# Tuning a minibinder against an acyl-CoA thioesterase

The target is an acyl-CoA thioesterase from Actinomycetota, possibly one domain of the protein: MRVAWVDTDAGGRIHFTAAFRWAEAAETALRRRLGLLEGWADYPRRRVEAEYRAVLRFEDELTVRIRPERVGRTSITWAWEVLRGEELCVDGRHTVVHVDQEGRPAPLPDRVREGLG

The starting design is a 68-residue minibinder: STYRIIMEFDFSGDPVQLNLDMYNENGPASVDEQIEFVENMVAFETDPVQRGAFERKLAELRAERAAQ

Predicted starting complex, target first:
């Protein structure tokens, strides 16, 4: 993929938010491929970590990788990377917790655990 | 510049609070750097619960800057 102008600041550098948007898009694409899109609103983010290692600019060609690094009883930790060629430019993790209708942690549905695991 | 960012959303209270730790290559990021990051997150975030947490954090950081 290429860095779009909307993802950059006035100097043509990426906004911090661009990497999060790309990771979210990659996660959504993976979930669609696996048939796991239903009910995802019940997975609020609890923790996000990111390391911005190199500046990205308009028209850079990037690869975004994502994987379920840990699948626990009620939580999933996604690990993701943004690369320019072989250069790791941004990497991060986000942990989501599956919740019931009252907002309490609840076990991952079997379909989700089996589909990711 | 390089940054390391850790965000934790604390759901134990109402409203949801954000704990932010942000570092540059020299150590903890300045309050101005944190404000810039959180301003961008407010503009980015479409979920109203998370955007509210970012907005409340932004107000805290602006008050901290004003007290310096």
């Amino acid at each position: 993929m290429r860095v779009a102008w909307v993802d950059t600041d006035a100097g043509g550098r990426i906004h911090f938010t661009a990497a999060f948007r790309w990771a979210e898009a990659a996660e959504t694409a993976l979930r669609r491929r696996l048939g796991l899109l239903e009910g995802w609103a019940d997975y609020p983010r609890r923790r996000v970590e990111a390391e911005y290692r190199a500046v990205l600019r308009f028209e850079d060609e990037l690869t975004v990788r994502i994987r379920p690094e840990r699948v626990g009883r009620t939580s999933i930790t996604w690990a993701w990377e943004v690369l320019r060629g072989e250069e790791l430019c941004v990497d991060g993790r986000h942990t989501v917790v599956h919740v019931d209708q009252e907002g309490r942690p609840a076990p991952l549905p079997d379909r989700v655990r089996e589909g990711l695991g | 510049s390089t940054y390391r960012i850790i965000m934790e959303f604390d759901f134990s209270g109402d409203p949801v609070q954000l704990n932010l730790d942000m570092y540059n290559e020299n150590g903890p990021a300045s309050v101005d750097e944190q404000i810039e990051f959180v301003e961008n997150m407010v503009a980015f975030e479409t979920d109203p619960v998370q955007r509210g947490a970012f907005e409340r954090k932004l107000a805290e950081l602006r008050a901290e800057r004003a007290a310096q």

The site combines a target strand, R46 to Y52, with a helix presenting F16, T17, F20 and R21. The binder's first strand pairs with the target strand through backbone hydrogen bonds from Y3, I5, M7 and F9. Binder F37, M41 and F44 rest against the target helix, while binder E45 and Q50 reach target loop residue R45.

All structures and binding effects described here are computed, and none has been measured in the laboratory. Each variant mutates the working design, the best binder so far, and is compared with it.

## 1. F9→D + Q50→F

Together, F9→D + Q50→F are predicted to be strongly deleterious. Binder F9 had hydrogen-bonded to the backbone of target R46, and Q50, in the binder's second helix, to target R45. The variant cannot be placed reliably, and neither mutation can be blamed alone.

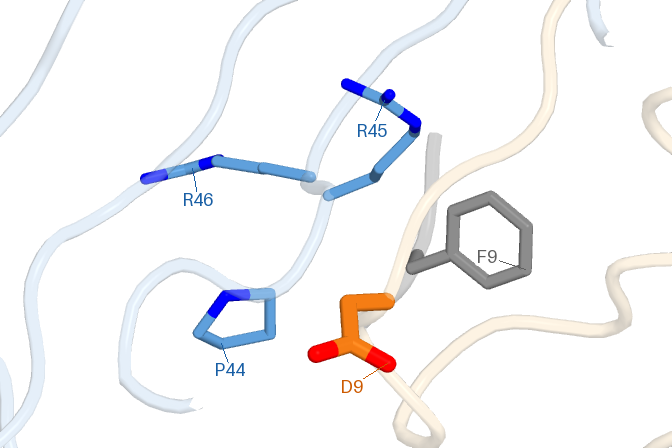
F9→D beside target P44, R45 and R46, with the old side chain gray, the new one orange and target residues blue. Only one of the repeated predictions is pictured each time, with dashes for its possible hydrogen bonds; a bond that most other predictions lack is treated as absent in the text.

## 2. Q50→Y

With Q50→Y, predicted affinity rises. Glutamine offered a hydrogen bond to target R45, whereas tyrosine bonds to that residue's backbone and also packs against it. A ring tipped with a hydroxyl probably helps by supplying both surface and polarity. Y50 enters the working design.

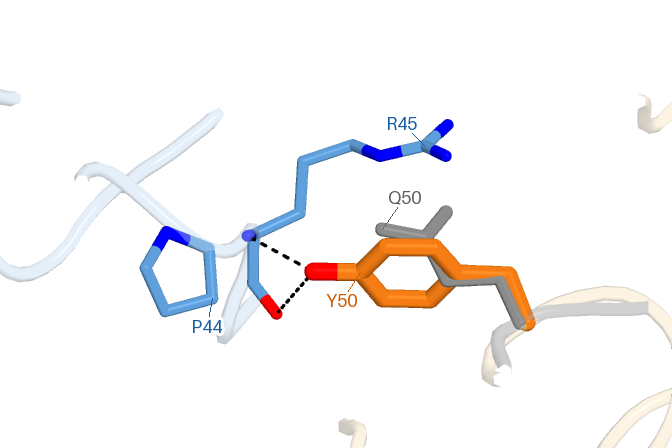
Q50→Y beside target P44 and R45.

## 3. T2→Y

Computed binding goes down sharply with T2→Y. Threonine, at the start of the binder's first strand, lay against target R53. The variant has no dependable bound structure to explain the loss, and T2 stays.

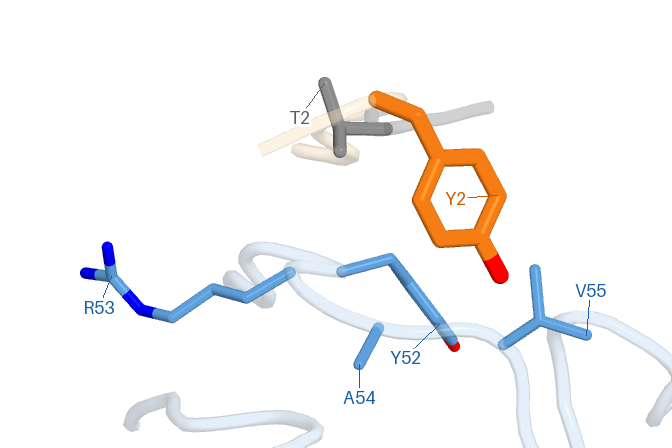
T2→Y with target Y52 through V55.

## 4. F9→P

F9→P has a large negative predicted effect. F9 paired with the backbone of target R46, but the variant's placement is uncertain. Proline lacks an amide hydrogen and restricts the backbone, so it may disrupt the strand as well as removing a ring. F9 is retained.

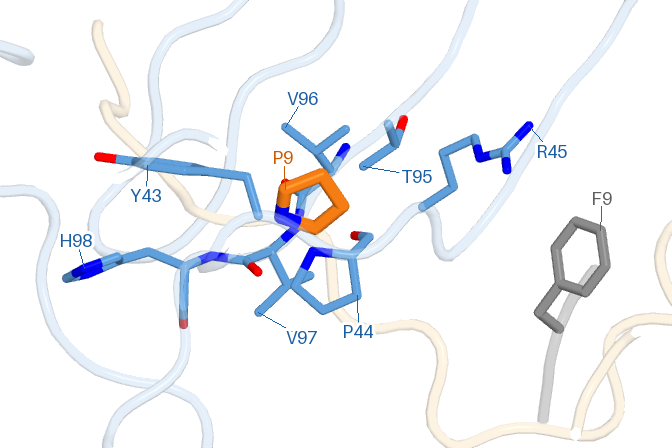
F9→P laid onto the earlier design's pose, near target Y43 to R45 and T95 to H98.

## 5. F9→Q + Y50→W

Predicted affinity falls steeply with F9→Q + Y50→W. No trustworthy complex shows what becomes of the contacts with target R46 and R45. Losing either the strand's ring or the tyrosine hydroxyl could matter, and both mutations are dropped.

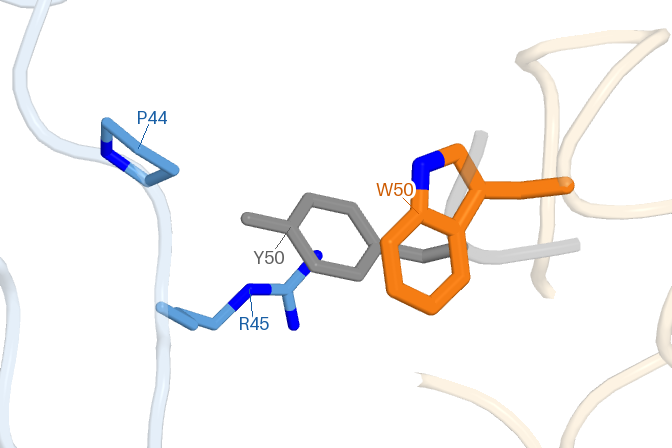
Y50→W laid onto the earlier design's pose, near target P44 and R45.

## 6. N40→D

N40→D is predicted to be beneficial. Both residues, in the binder's first helix, only graze target H15, F16 and T17, so the contacts do not explain the gain. A negative charge might suit the start of the target helix, where backbone amides are often exposed. D40 is carried forward.

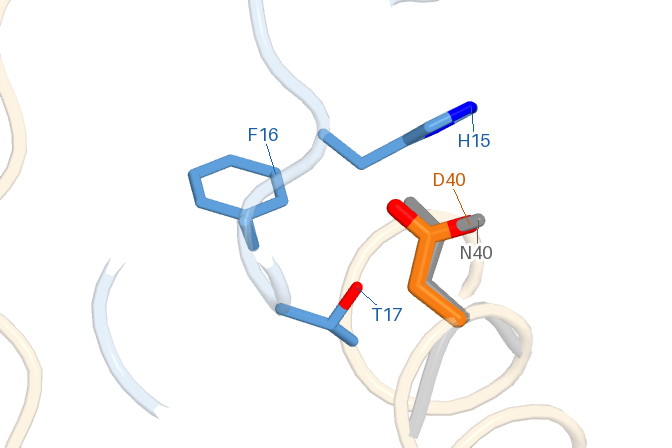
N40→D near target H15, F16 and T17.

## 7. T2→Y

On the design carrying D40, T2→Y is again predicted to be strongly deleterious. Replacing the threonine beside target R53 once more leaves the binding geometry unresolved. The working design is unchanged.

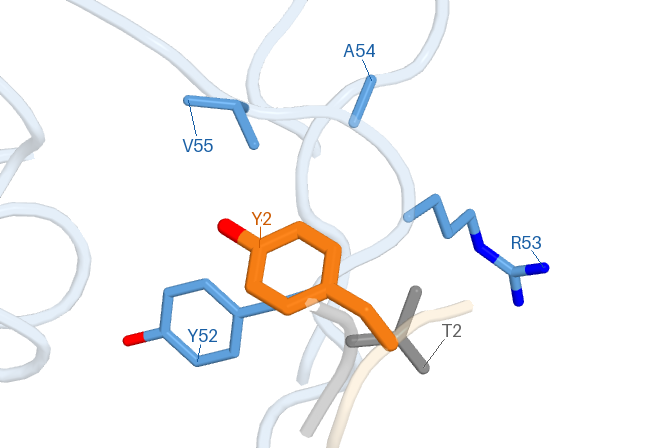
T2→Y alongside target Y52 through V55.

## 8. I6→K + D40→R

For I6→K + D40→R, computed binding goes down. Binder K6 preserves the strand's packing on target E49 but brings positive charge close to target R47. Binder R40 gains packing and a hydrogen bond with target H15. Repulsion or loss of the aspartate may outweigh these gains, and neither mutation is kept.

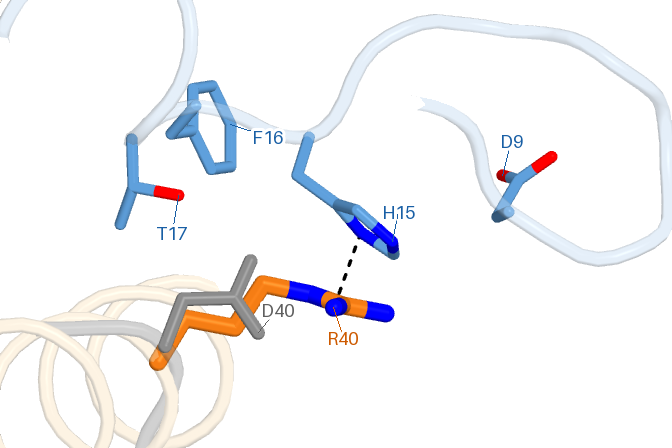
D40→R with target D9, H15, F16 and T17.

## 9. Y50→W

The predicted effect of Y50→W alone is negative. Tryptophan covers target P44 and R45 but gives up the hydrogen bond to the R45 backbone, and binder F44 loses touch with target F20. Extra ring surface seems a poor substitute for the hydroxyl, so Y50 remains.

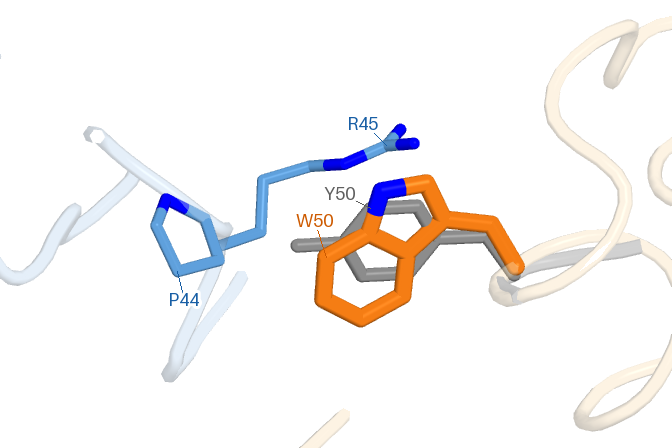
Y50→W beside target P44 and R45.

## 10. F44→H

F44→H is predicted to be neutral. Phenylalanine lay against target T17, F20 and R21, while histidine meets H15 and T17. Binder D40 also gains hydrogen bonds to the backbone of target F16 and T17, perhaps offsetting the lost packing. The working design keeps F44.

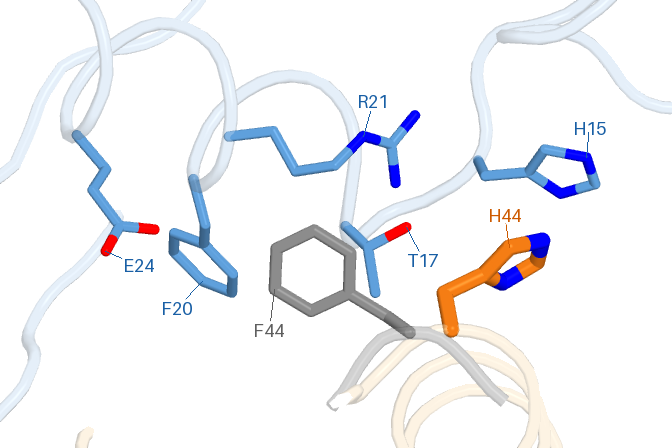
F44→H among target H15, T17, F20, R21 and E24.

## 11. M7→F + F44→A

Predicted affinity holds roughly steady with M7→F + F44→A. Binder F7 preserves methionine's packing on target F20 and V48 and its backbone pairing. The small A44 reaches only target T17, while binder E36 and D40 gain contacts with target F16. Gains and losses may cancel, and the pair is not adopted.

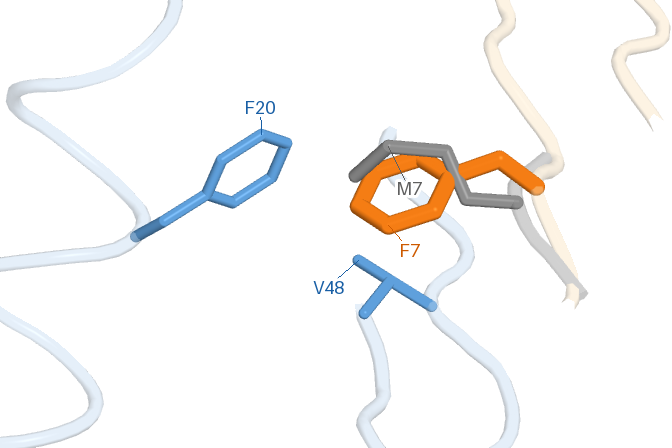
M7→F beside target F20 and V48.

## 12. F44→M

With F44→M, predicted affinity falls. Methionine retains target T17 and R21 but misses F20. That alone cannot explain the result, since histidine also lost F20 at no apparent cost. The difference may be that binder D40 gains no compensating bonds here. F44 stays.

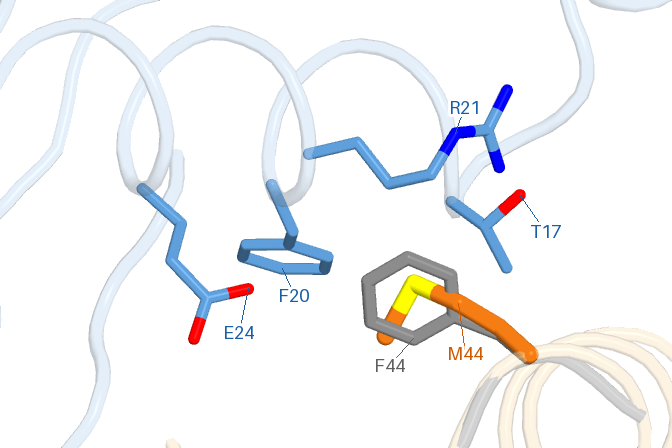
F44→M among target T17, F20, R21 and E24.

## 13. F9→W

F9→W leaves computed binding about the same. Tryptophan keeps the backbone bond to target R46 and spreads along R45 to V48, while binder F11 loses contact with target P44. The position appears to accept another aromatic ring without rewarding its size, and F9 is retained.

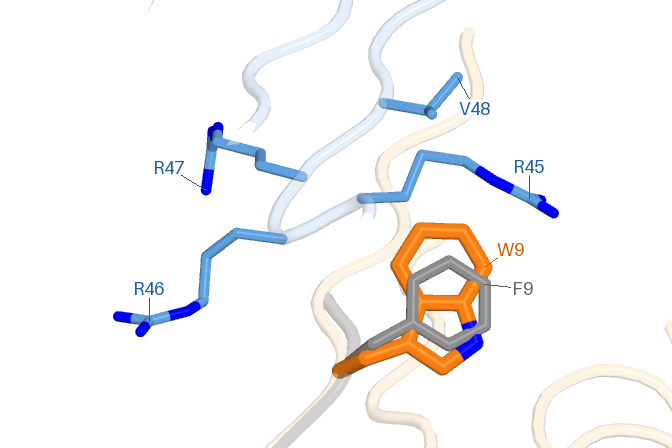
F9→W along target R45 through V48.

## 14. D40→Y

D40→Y is predicted to be highly deleterious. Aspartate sat at the fringe of target H15, F16 and T17, and the variant has no reliable placement. A bulky, rigid ring may fit poorly there, though no contacts confirm this. D40 remains.

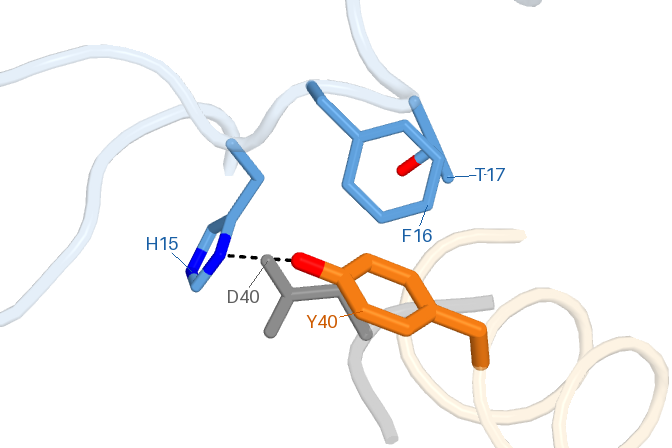
D40→Y near target H15, F16 and T17.

## 15. F37→D + E45→Q

Computed binding drops a long way with F37→D + E45→Q. Binder F37 touched both target F16 and F20, but aspartate reaches only F16. In the binder loop, Q45 loses the salt bridge to target R45. Placing charge against aromatic rings and removing an ion pair could both contribute. The variant is discarded.

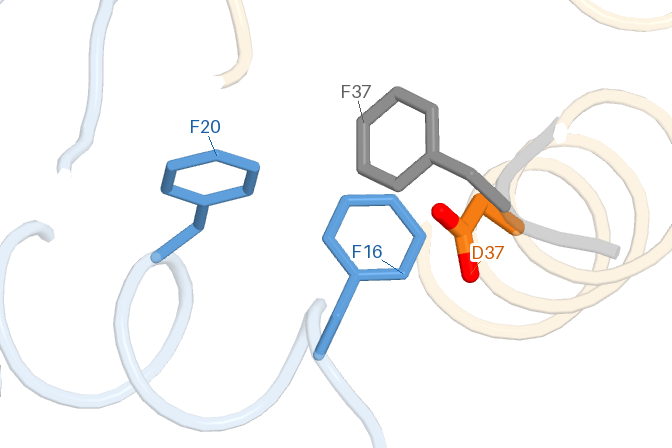
F37→D beside target F16 and F20.

## 16. D40→Q + M41→Q

The predicted effect of D40→Q + M41→Q is neutral. Binder Q40 rests on target H15 and F16 and bonds to the F16 backbone. Q41, like methionine, reaches target F20, although binder F44 no longer does. The new contacts may balance that loss, and the working design stands.

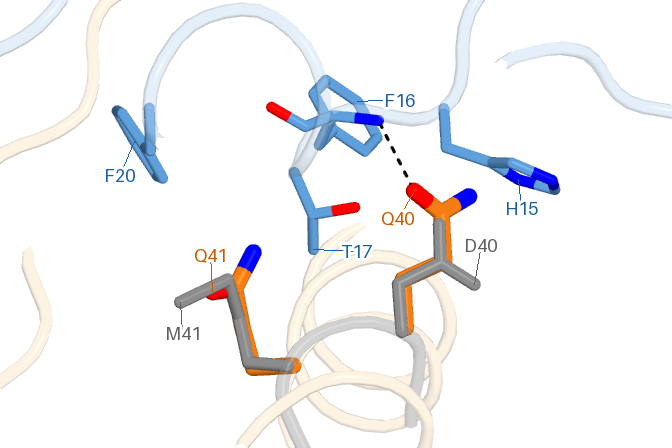
D40→Q + M41→Q with target H15, F16, T17 and F20.

## 17. T2→Y + P28→E

With T2→Y + P28→E, computed binding goes up. Where threonine met only target R53, binder Y2 lies along target Y52 to V55 and forms a backbone hydrogen bond with Y52. Binder S1 also bonds to target E51, extending the interface.

Neither proline nor glutamate at binder loop position 28 makes a lasting target contact. Yet P28→E is all that separates this variant from variant 7, so it may indirectly help the binder accommodate tyrosine. Its effect alone is untested. Both mutations join the working design.

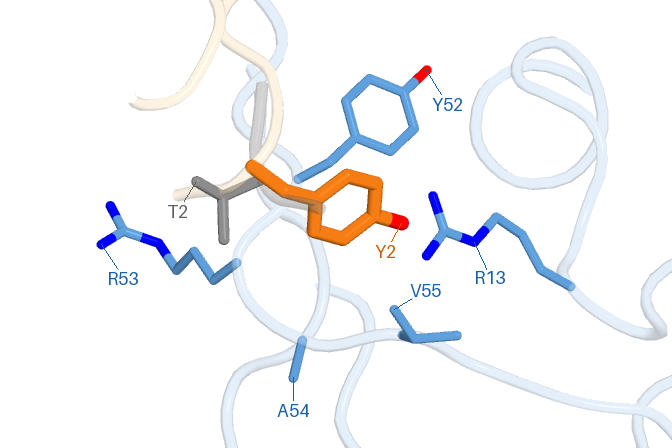
T2→Y with target R13 and Y52 through V55.

## 18. F37→V

F37→V is predicted to be deleterious. Valine keeps contact with target F16 but loses F20, as does binder F44. The shorter side chain probably cannot span both target rings, and F37 is kept.

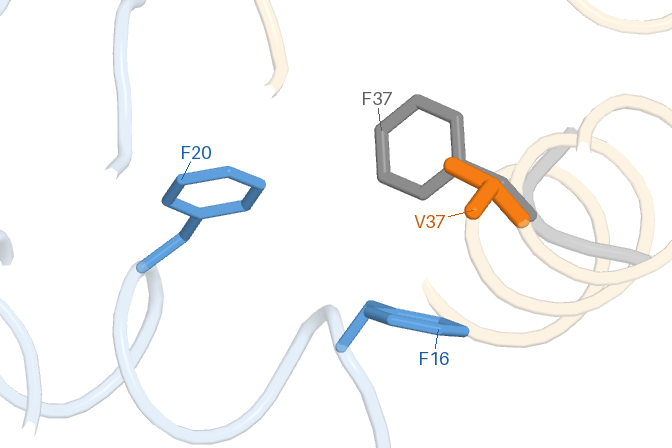
F37→V beside target F16 and F20.

## 19. F37→I

Predicted affinity also falls with F37→I. Although larger than valine, isoleucine still reaches only target F16, and binder F44 again loses target F20. Hydrophobicity alone seems insufficient without phenylalanine's reach and flat face. The mutation is dropped.

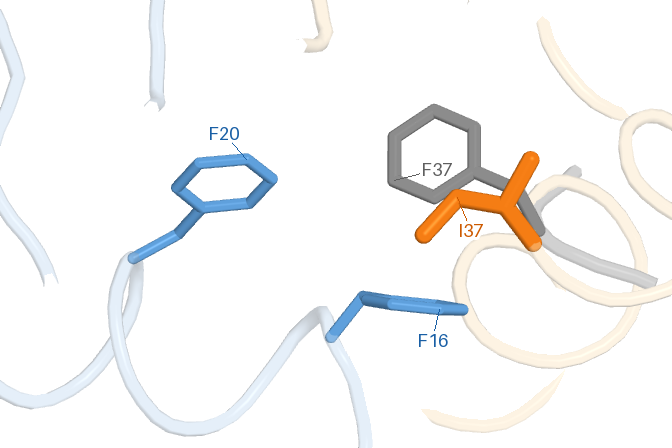
F37→I beside target F16 and F20.

## The final design and what the target favors

The best design is variant 17, which carries T2→Y + P28→E + N40→D + Q50→Y. It is predicted to bind far better than the start, with a confidently modelled interface.

Its sequence is: SYYRIIMEFDFSGDPVQLNLDMYNENGEASVDEQIEFVEDMVAFETDPVYRGAFERKLAELRAERAAQ

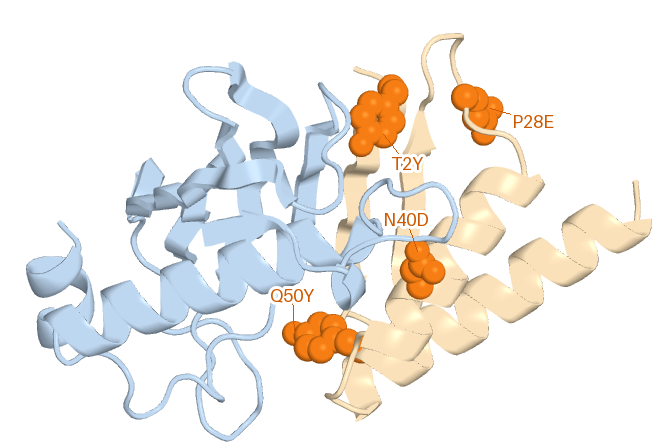
The final complex, with the target pale blue, the binder pale orange and side chains that differ from the start as orange spheres.

The predictions favor a binder strand paired with target R46 to Y52. Binder Y3, I5 and M7 supply hydrophobic packing across target F16, F20, V48 and Y52, while acidic E8 and E45 pair with target R47 and R45. Binder position 9 accepts phenylalanine or tryptophan. Proline is strongly disfavored there, and aspartate and glutamine fare poorly too, though they were tried only with other mutations.

Against the target helix, the predictions prefer phenylalanine at binder position 37 over smaller branched residues. Position 40 favors aspartate over asparagine or tyrosine, while position 44 accepts phenylalanine or histidine better than methionine. Adding positive charge at positions 6 and 40 together is disfavored.

At the edges of the site, the predictions favor tyrosine at binder position 50, which both packs on and hydrogen-bonds to target R45. Tyrosine at binder position 2 extends the strand contacts, but is favored here only alongside binder E28.